The target was an HTH gntR-type domain-containing protein from Burkholderiales.

Target sequence: MNTILPAHPFADALPDDTPPASEPAADDAVEPHARTLSEHAYHQLRQHIIEGHYPPGAKLRVEHLKNVYGVGAGTLREALTRLVSDALVVAEGQRGFRVTPMSVDDLEAITRLRIHIEVDALRESVRRGDDAWEHRVRQSFEMLSAWEQPVSIEHRTAWEACNRRFHEALISAAATPWTYLILRMLSQQSERYRRVCIGLGDSKRDVHAEHACLFEAAMRRADARAALALEDHIGTTLAVVRNAPPGTLPF

Starting minibinder sequence: GILAMLAFLFDQLLDALDGNPDEEDLEMIQEFLIAAFALLKFAKELEDSDDDDDDDDKKKKKKKEFPEAFVEVMEAMDEIEMYIIIKALNNSDD

Every structure and effect described here came from a computer prediction, and none was measured.

Round 1 made two changes to the binder, p.Phe37Val/p.Glu65Val, and the predicted affinity declined steeply. The variant could not be placed on the target with any certainty. Neither Phe37 in helix 2 nor Glu65 in helix 3 had held a steady contact with the target, so the contacts did not explain the loss. Valine is a poor helix former and may have unsettled the binder itself, but the two changes could not be judged separately.

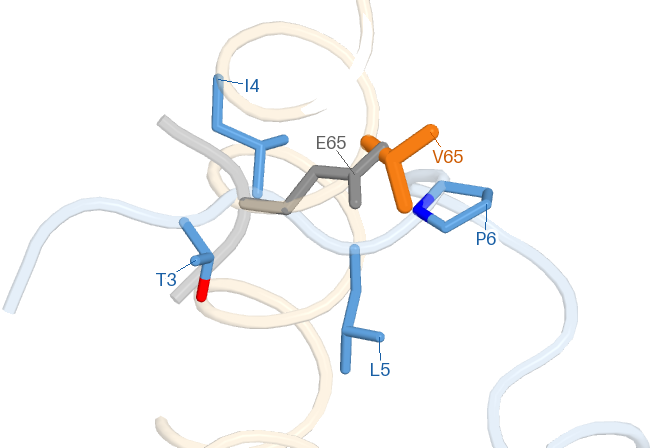
The p.Glu65Val change, laid onto the earlier pose near target Thr3, Ile4, Leu5 and Pro6, with the old side chain in gray, the new one in orange and target residues in blue. The close-ups each come from a single predicted structure, whose polar contacts are dashed; the text counts only contacts that most of the models share.

Round 2 put p.Phe70His in helix 3, giving what was likely a far poorer binder than the incumbent, the best design so far. Phe70 had nestled against target Met143, Trp147, Ala158 and Cys162, and with histidine no reliable binding pose emerged. Histidine keeps a flat ring but is smaller and more polar, which probably suited this greasy patch badly.

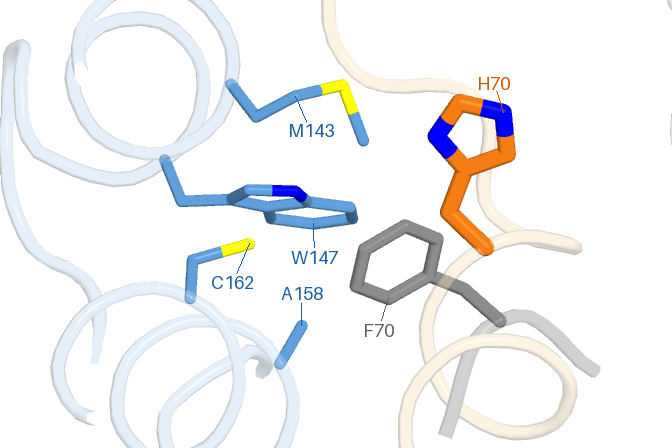
The p.Phe70His change beside target Met143, Trp147, Ala158 and Cys162.

In round 3, the p.Glu72Arg variant won against the incumbent on predicted affinity. Neither side chain at this helix 3 position touched the target steadily. The pose shifted, however, and binder Glu79 came to rest against target His43, to which it already made a hydrogen bond. Any benefit of the charge reversal was presumably indirect. Arg72 was carried forward.

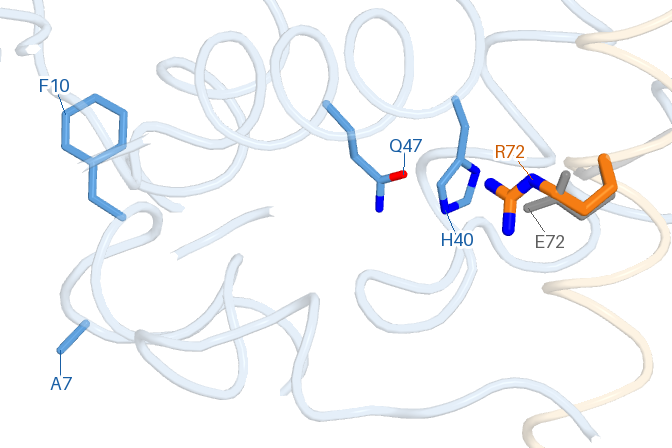
The p.Glu72Arg change with target Ala7, Phe10, His40 and Gln47.

Round 4 combined p.Phe70Leu/p.Glu79Tyr, and the predicted outcome was a large loss of affinity, with no dependable pose. Binder Phe70 had lain against target Trp147, Ala158 and Cys162, while binder Glu79 had made a salt bridge to Arg82 and a hydrogen bond to His43. Leucine lacks the ring and tyrosine lacks the charge, so either could have mattered. Round 2 made position 70 a suspect without settling the question.

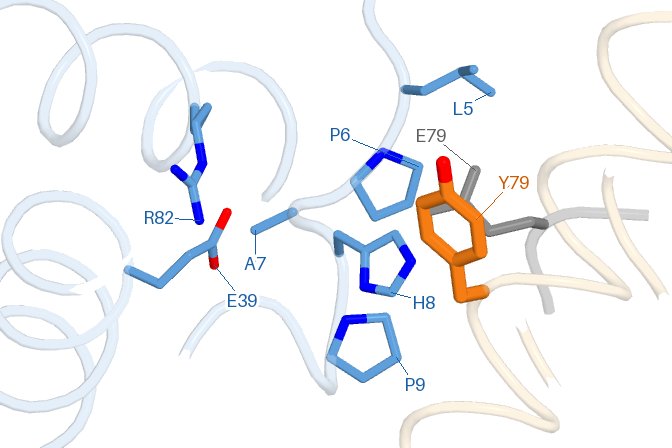
The p.Glu79Tyr change with target Leu5 through Pro9, Glu39 and Arg82.

Round 5 tried p.Glu79Lys alone. Put simply, the binder was predicted to stick about as tightly as before. Glu79 had enjoyed its bonds to target Arg82 and His43 at the price of sitting close to the like charge of target Glu39. Lysine gave up those bonds and formed a salt bridge with Glu39 instead. With both charges on offer in this part of the target, the trade apparently came out even, and the incumbent kept Glu79.

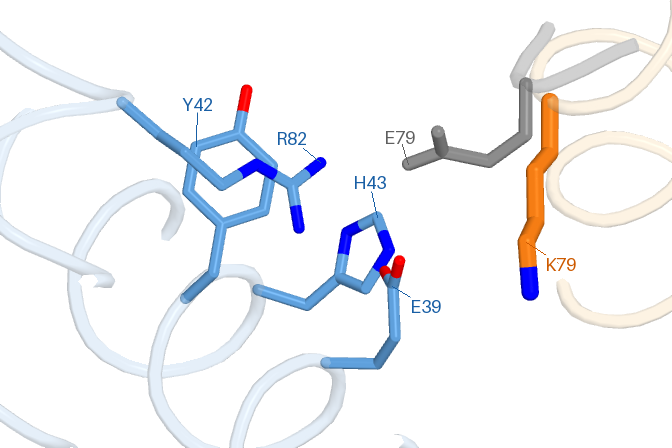
The p.Glu79Lys change among target Glu39, Tyr42, His43 and Arg82.

Once p.Glu81Met was made in round 6, the binder was expected to grip far more loosely than the incumbent. Glu81, in helix 3, had formed salt bridges with target Arg165 and Arg184, despite the nearby Glu168. The methionine variant had no trustworthy pose. A neutral side chain cannot pair with those arginines, and that loss seemed to outweigh any relief from repulsion.

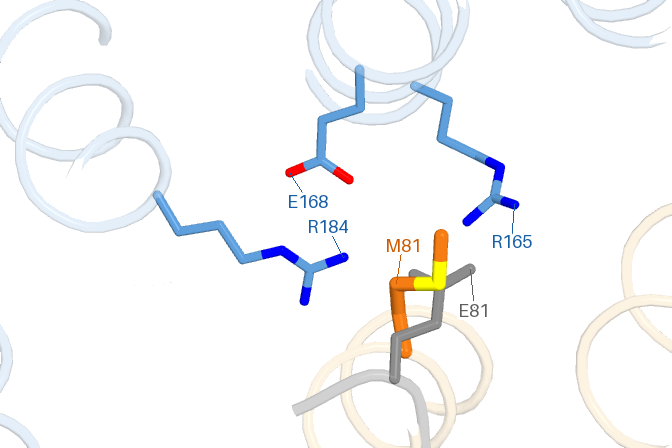
The p.Glu81Met change, laid onto the earlier pose beside target Arg165, Glu168 and Arg184.

For the p.Met5Ile variant of round 7, the computed affinity declined. Met5, in helix 1, had leaned on target Met143, whereas isoleucine only grazed Met143 and Gln139. The pose also moved, bringing binder Glu31 near the like charge of target Glu39. Isoleucine is shorter and branches close to the backbone, so it probably lacked the reach of methionine.

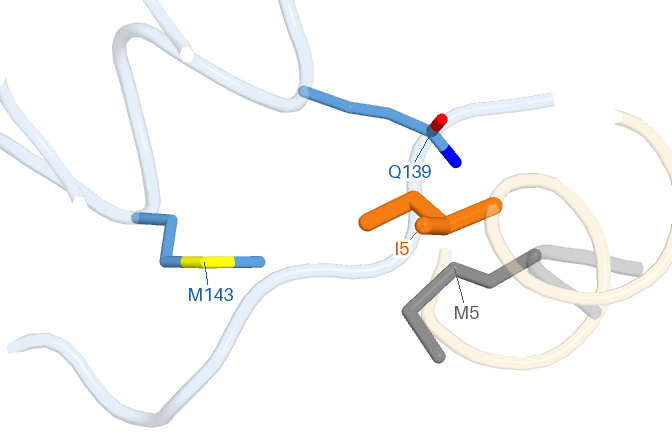
The p.Met5Ile change next to target Gln139 and Met143.

Round 8 made the same swap in helix 3, p.Met74Ile, and the result was likely on par with the incumbent. Isoleucine kept the contact with target Ala161 and added Arg165. As the pose adjusted, binder Met77 also met Arg165 and binder Asp78 formed a salt bridge to it, but binder Glu79 and Ile85 lost their packing against His43 and Arg184, respectively. Gains and losses seemed to cancel, and Met74 stayed.

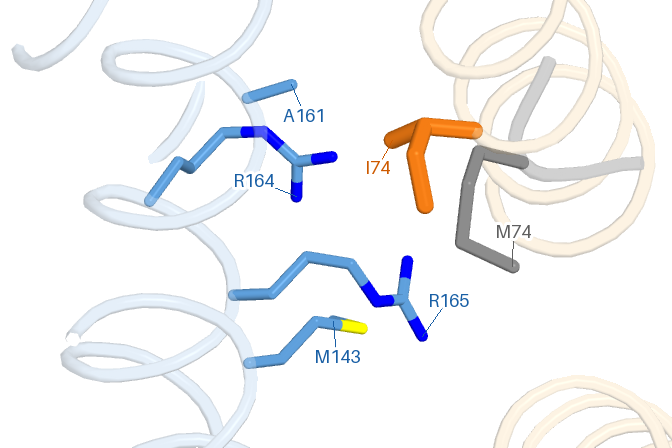
The p.Met74Ile change with target Met143, Ala161, Arg164 and Arg165.

In round 9, p.Met82Tyr tied with the incumbent on modelled affinity. Met82 in helix 3 had rested on target Leu181 and Arg184, while the bulkier tyrosine lay against target Arg82. In the shifted pose, binder Glu24 touched Arg35 and binder Glu81 gained a salt bridge to Arg164. The site appeared able to house either large side chain, and the change was not kept.

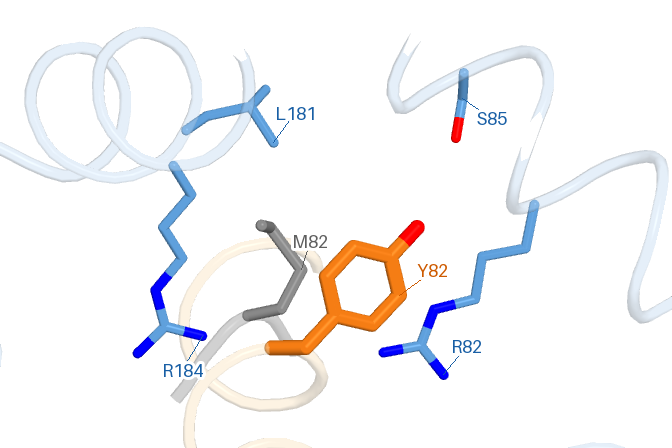
The p.Met82Tyr change among target Arg82, Ser85, Leu181 and Arg184.

Round 10 tested p.Phe8Leu, and the prediction was a loss of affinity. The ring of Phe8 in helix 1 had spread across target His135, Arg136 and Gln139, but leucine merely brushed Gln139. The binder shifted, its Glu24 gaining a salt bridge to target Arg35 and its Glu31 approaching target Glu39. Even polar side chains offer flat faces and carbon stretches to lie against, and a broad ring probably used them better than leucine could.

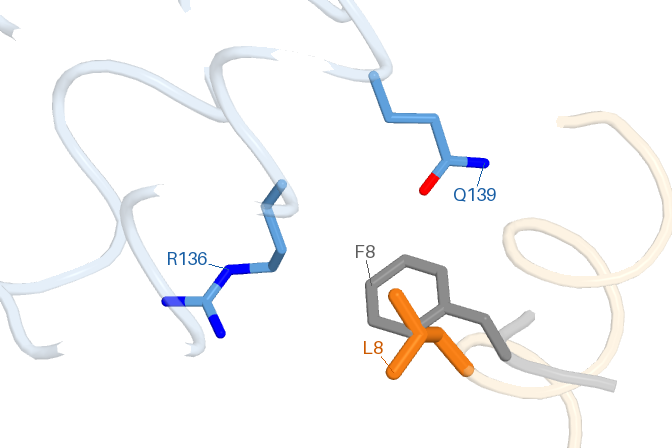
The p.Phe8Leu change near target Arg136 and Gln139, with the old binder laid onto the new pose.

Round 11 introduced p.Ile85Gly, which was predicted to make the binder stick much less tightly. Ile85 in helix 3 had fitted against target Pro177, Tyr180 and Arg184, and glycine kept only a faint touch on Pro177. The pose moved and distant contacts went too, including binder Met5 with target Met143 and binder Phe8 with Arg136. Removing the side chain likely took away a hydrophobic anchor, and glycine may also have loosened the helix.

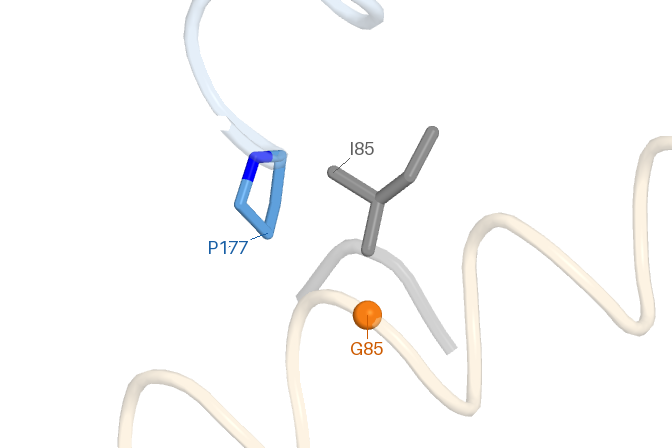
The p.Ile85Gly change near target Pro177, with the old binder laid onto the new pose.

With p.Phe10Tyr in round 12, the binder was expected to grip more tightly than the incumbent. Its Phe10, in helix 1, had made no lasting contact, but tyrosine settled against His8, Pro9 and Phe10 of the target's N-terminal loop. In the new pose, binder Leu6 reached target Phe10 and binder Leu26 reached Thr3 and Leu5, although binder Glu79 lost its packing with His43. The added hydroxyl had no evident hydrogen bond partner, so the gain plausibly came from the wider engagement of the loop. Tyr10 joined Arg72 in the incumbent.

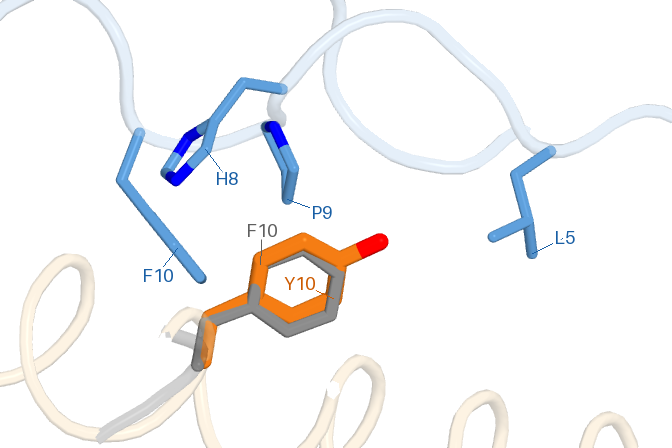
The p.Phe10Tyr change beside target Leu5, His8, Pro9 and Phe10, with the old binder laid onto the new pose.

For p.Leu6Glu in round 13, the predicted affinity fell sharply. Leu6 in helix 1 had lain against target Phe10, and glutamate found no steady partner. The pose shifted, pulling binder Phe8 off His135 and Arg136 and breaking the hydrogen bond from binder Gln12 to Arg165. New contacts to Arg165 from binder Met74, Met77 and Asp78 did not make up for this. A charge was probably a poor neighbor for the target's nonpolar ring.

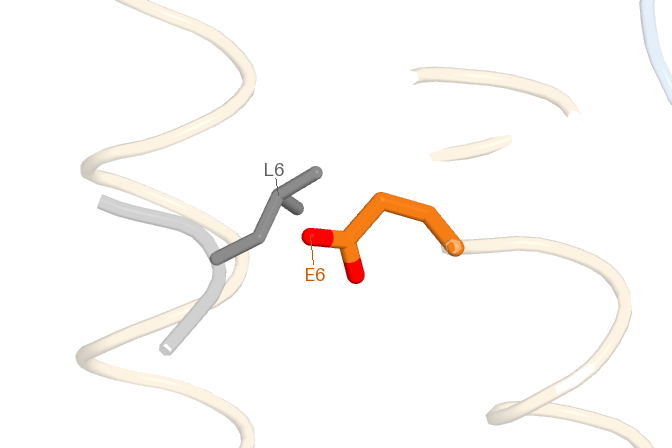
The p.Leu6Glu change, with the old binder laid onto the new pose and no target residue close enough to draw.

Round 14 paired p.Tyr10Phe/p.Ile34Glu, yielding what was likely a poorer binder than the incumbent. Binder position 10 lost its hold on target His8, Pro9 and Phe10, and binder Leu6 and Leu26 let go of the same loop. In helix 2, Ile34 had touched target Asp28, while glutamate made no stable contact. Undoing round 12 could have accounted for the decline, though an acid placed near Asp28 might also have contributed.

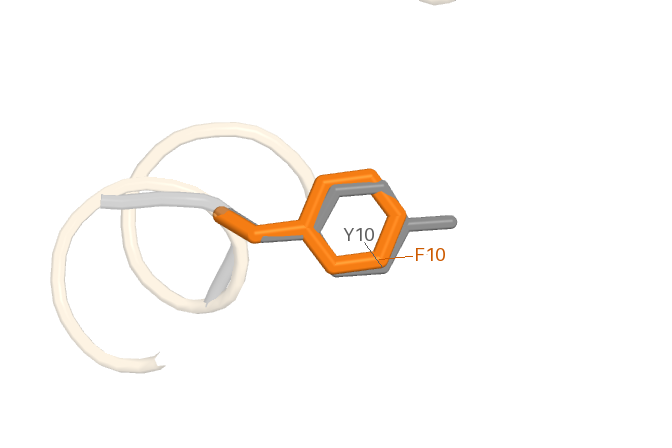
The p.Tyr10Phe change, with the old binder laid onto the new pose and no target residue near enough to show.

In round 15, the p.Asp78Glu variant lost to the incumbent on computed affinity. Glutamate kept this helix 3 position's salt bridge to target Arg164 and even added a backbone hydrogen bond with Arg184. Yet the pose shifted, separating binder Leu26 from target Thr3 and binder Phe37 from Pro24, while also easing binder Glu31 away from target Glu39. The local contacts did not explain the loss, but the extra carbon may have nudged the binder out of a better overall fit.

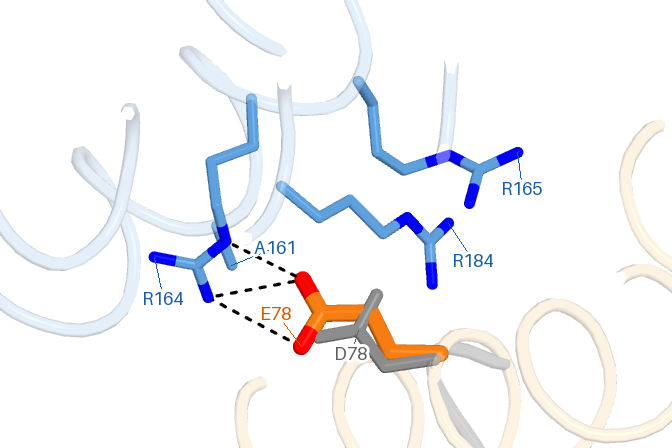
The p.Asp78Glu change with target Ala161, Arg164, Arg165 and Arg184.

Round 16 brought p.Ala7Thr/p.Ile85Ala, with a large loss of affinity as the predicted result. Ala7 in helix 1 had sat snugly against target Phe10, which threonine hardly reached. Alanine at binder position 85 kept target Pro177 but lost Tyr180 and Arg184. As the pose moved, binder Tyr10 also left target Phe10 and binder Phe37 left Pro24. The result agreed with round 11 in suggesting that position 85 needed bulk, although Thr7 could have shared the blame.

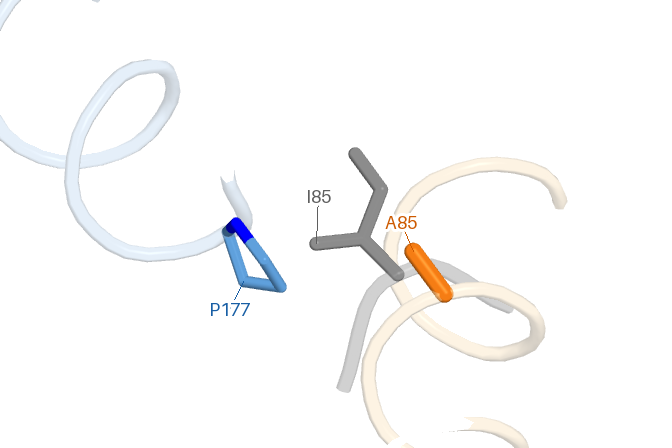
The p.Ile85Ala change near target Pro177, with the old binder laid onto the new pose.

Round 17 made p.Leu33Ile/p.Pro67Thr, and the binder was predicted to stick more tightly than the incumbent. In helix 2, Leu33 had touched target Pro9 and Phe10, and isoleucine kept only Pro9. In helix 3, threonine met target Trp147 and His155 just as proline had. Binder Leu26 lost target Leu5, binder Leu40 lost target Phe10, and binder Glu31 moved away from the like charge of Glu39. The contacts offered no clear reason for the gain. Less repulsion or a helix freed of proline might have helped, but neither change was tested alone. Both were kept.

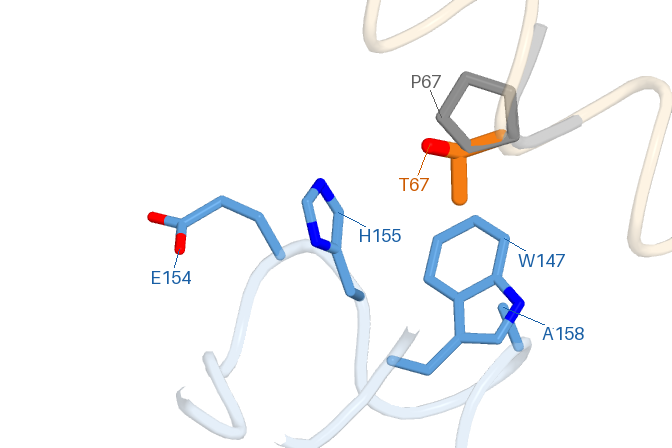
The p.Pro67Thr change beside target Trp147, Glu154, His155 and Ala158.

That variant was the best overall. It carried p.Phe10Tyr/p.Leu33Ile/p.Pro67Thr/p.Glu72Arg, had a confidently modelled interface, and was predicted to bind far better than the starting design.

Final sequence: GILAMLAFLYDQLLDALDGNPDEEDLEMIQEFIIAAFALLKFAKELEDSDDDDDDDDKKKKKKKEFTEAFVRVMEAMDEIEMYIIIKALNNSDD

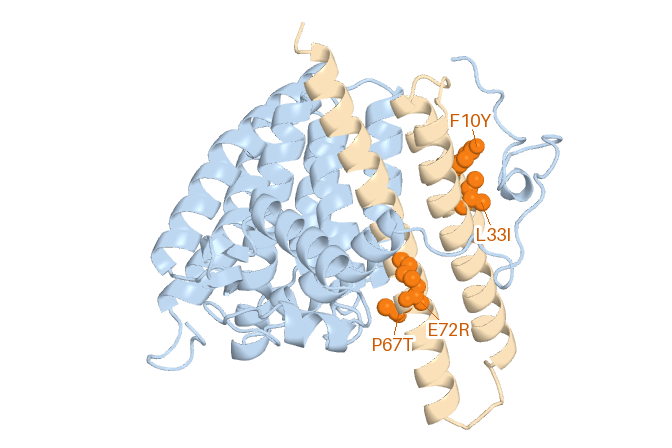
The whole final complex, with the target in pale blue, the binder in pale orange and the side chains that differ from the start as orange spheres.

For this target, the predictions favor a binder whose helix 3 has a hydrophobic anchor toward each end and acids in between. The anchors are Phe70, against target Trp147, Ala158 and Cys162, and Ile85, against Pro177, Tyr180 and Arg184. Between them, the preferred residues are glutamate at 81, for target Arg165 and Arg184, and the shorter aspartate at 78, for Arg164. There is more freedom at binder positions 74, 79 and 82, where isoleucine, lysine and tyrosine, respectively, left the predicted affinity about the same.

In helix 1, the predictions favor the reach of Met5 toward target Met143 and the ring of Phe8 across His135, Arg136 and Gln139, with Tyr10 and a nonpolar Leu6 holding the target's N-terminal loop. Binder Arg72 and the Ile33/Thr67 pair are also favored, for less obvious reasons. They argue against a polar ring at 70, a neutral side chain at 81, a charge at 6, and shorter or smaller side chains at 5, 8 and 85.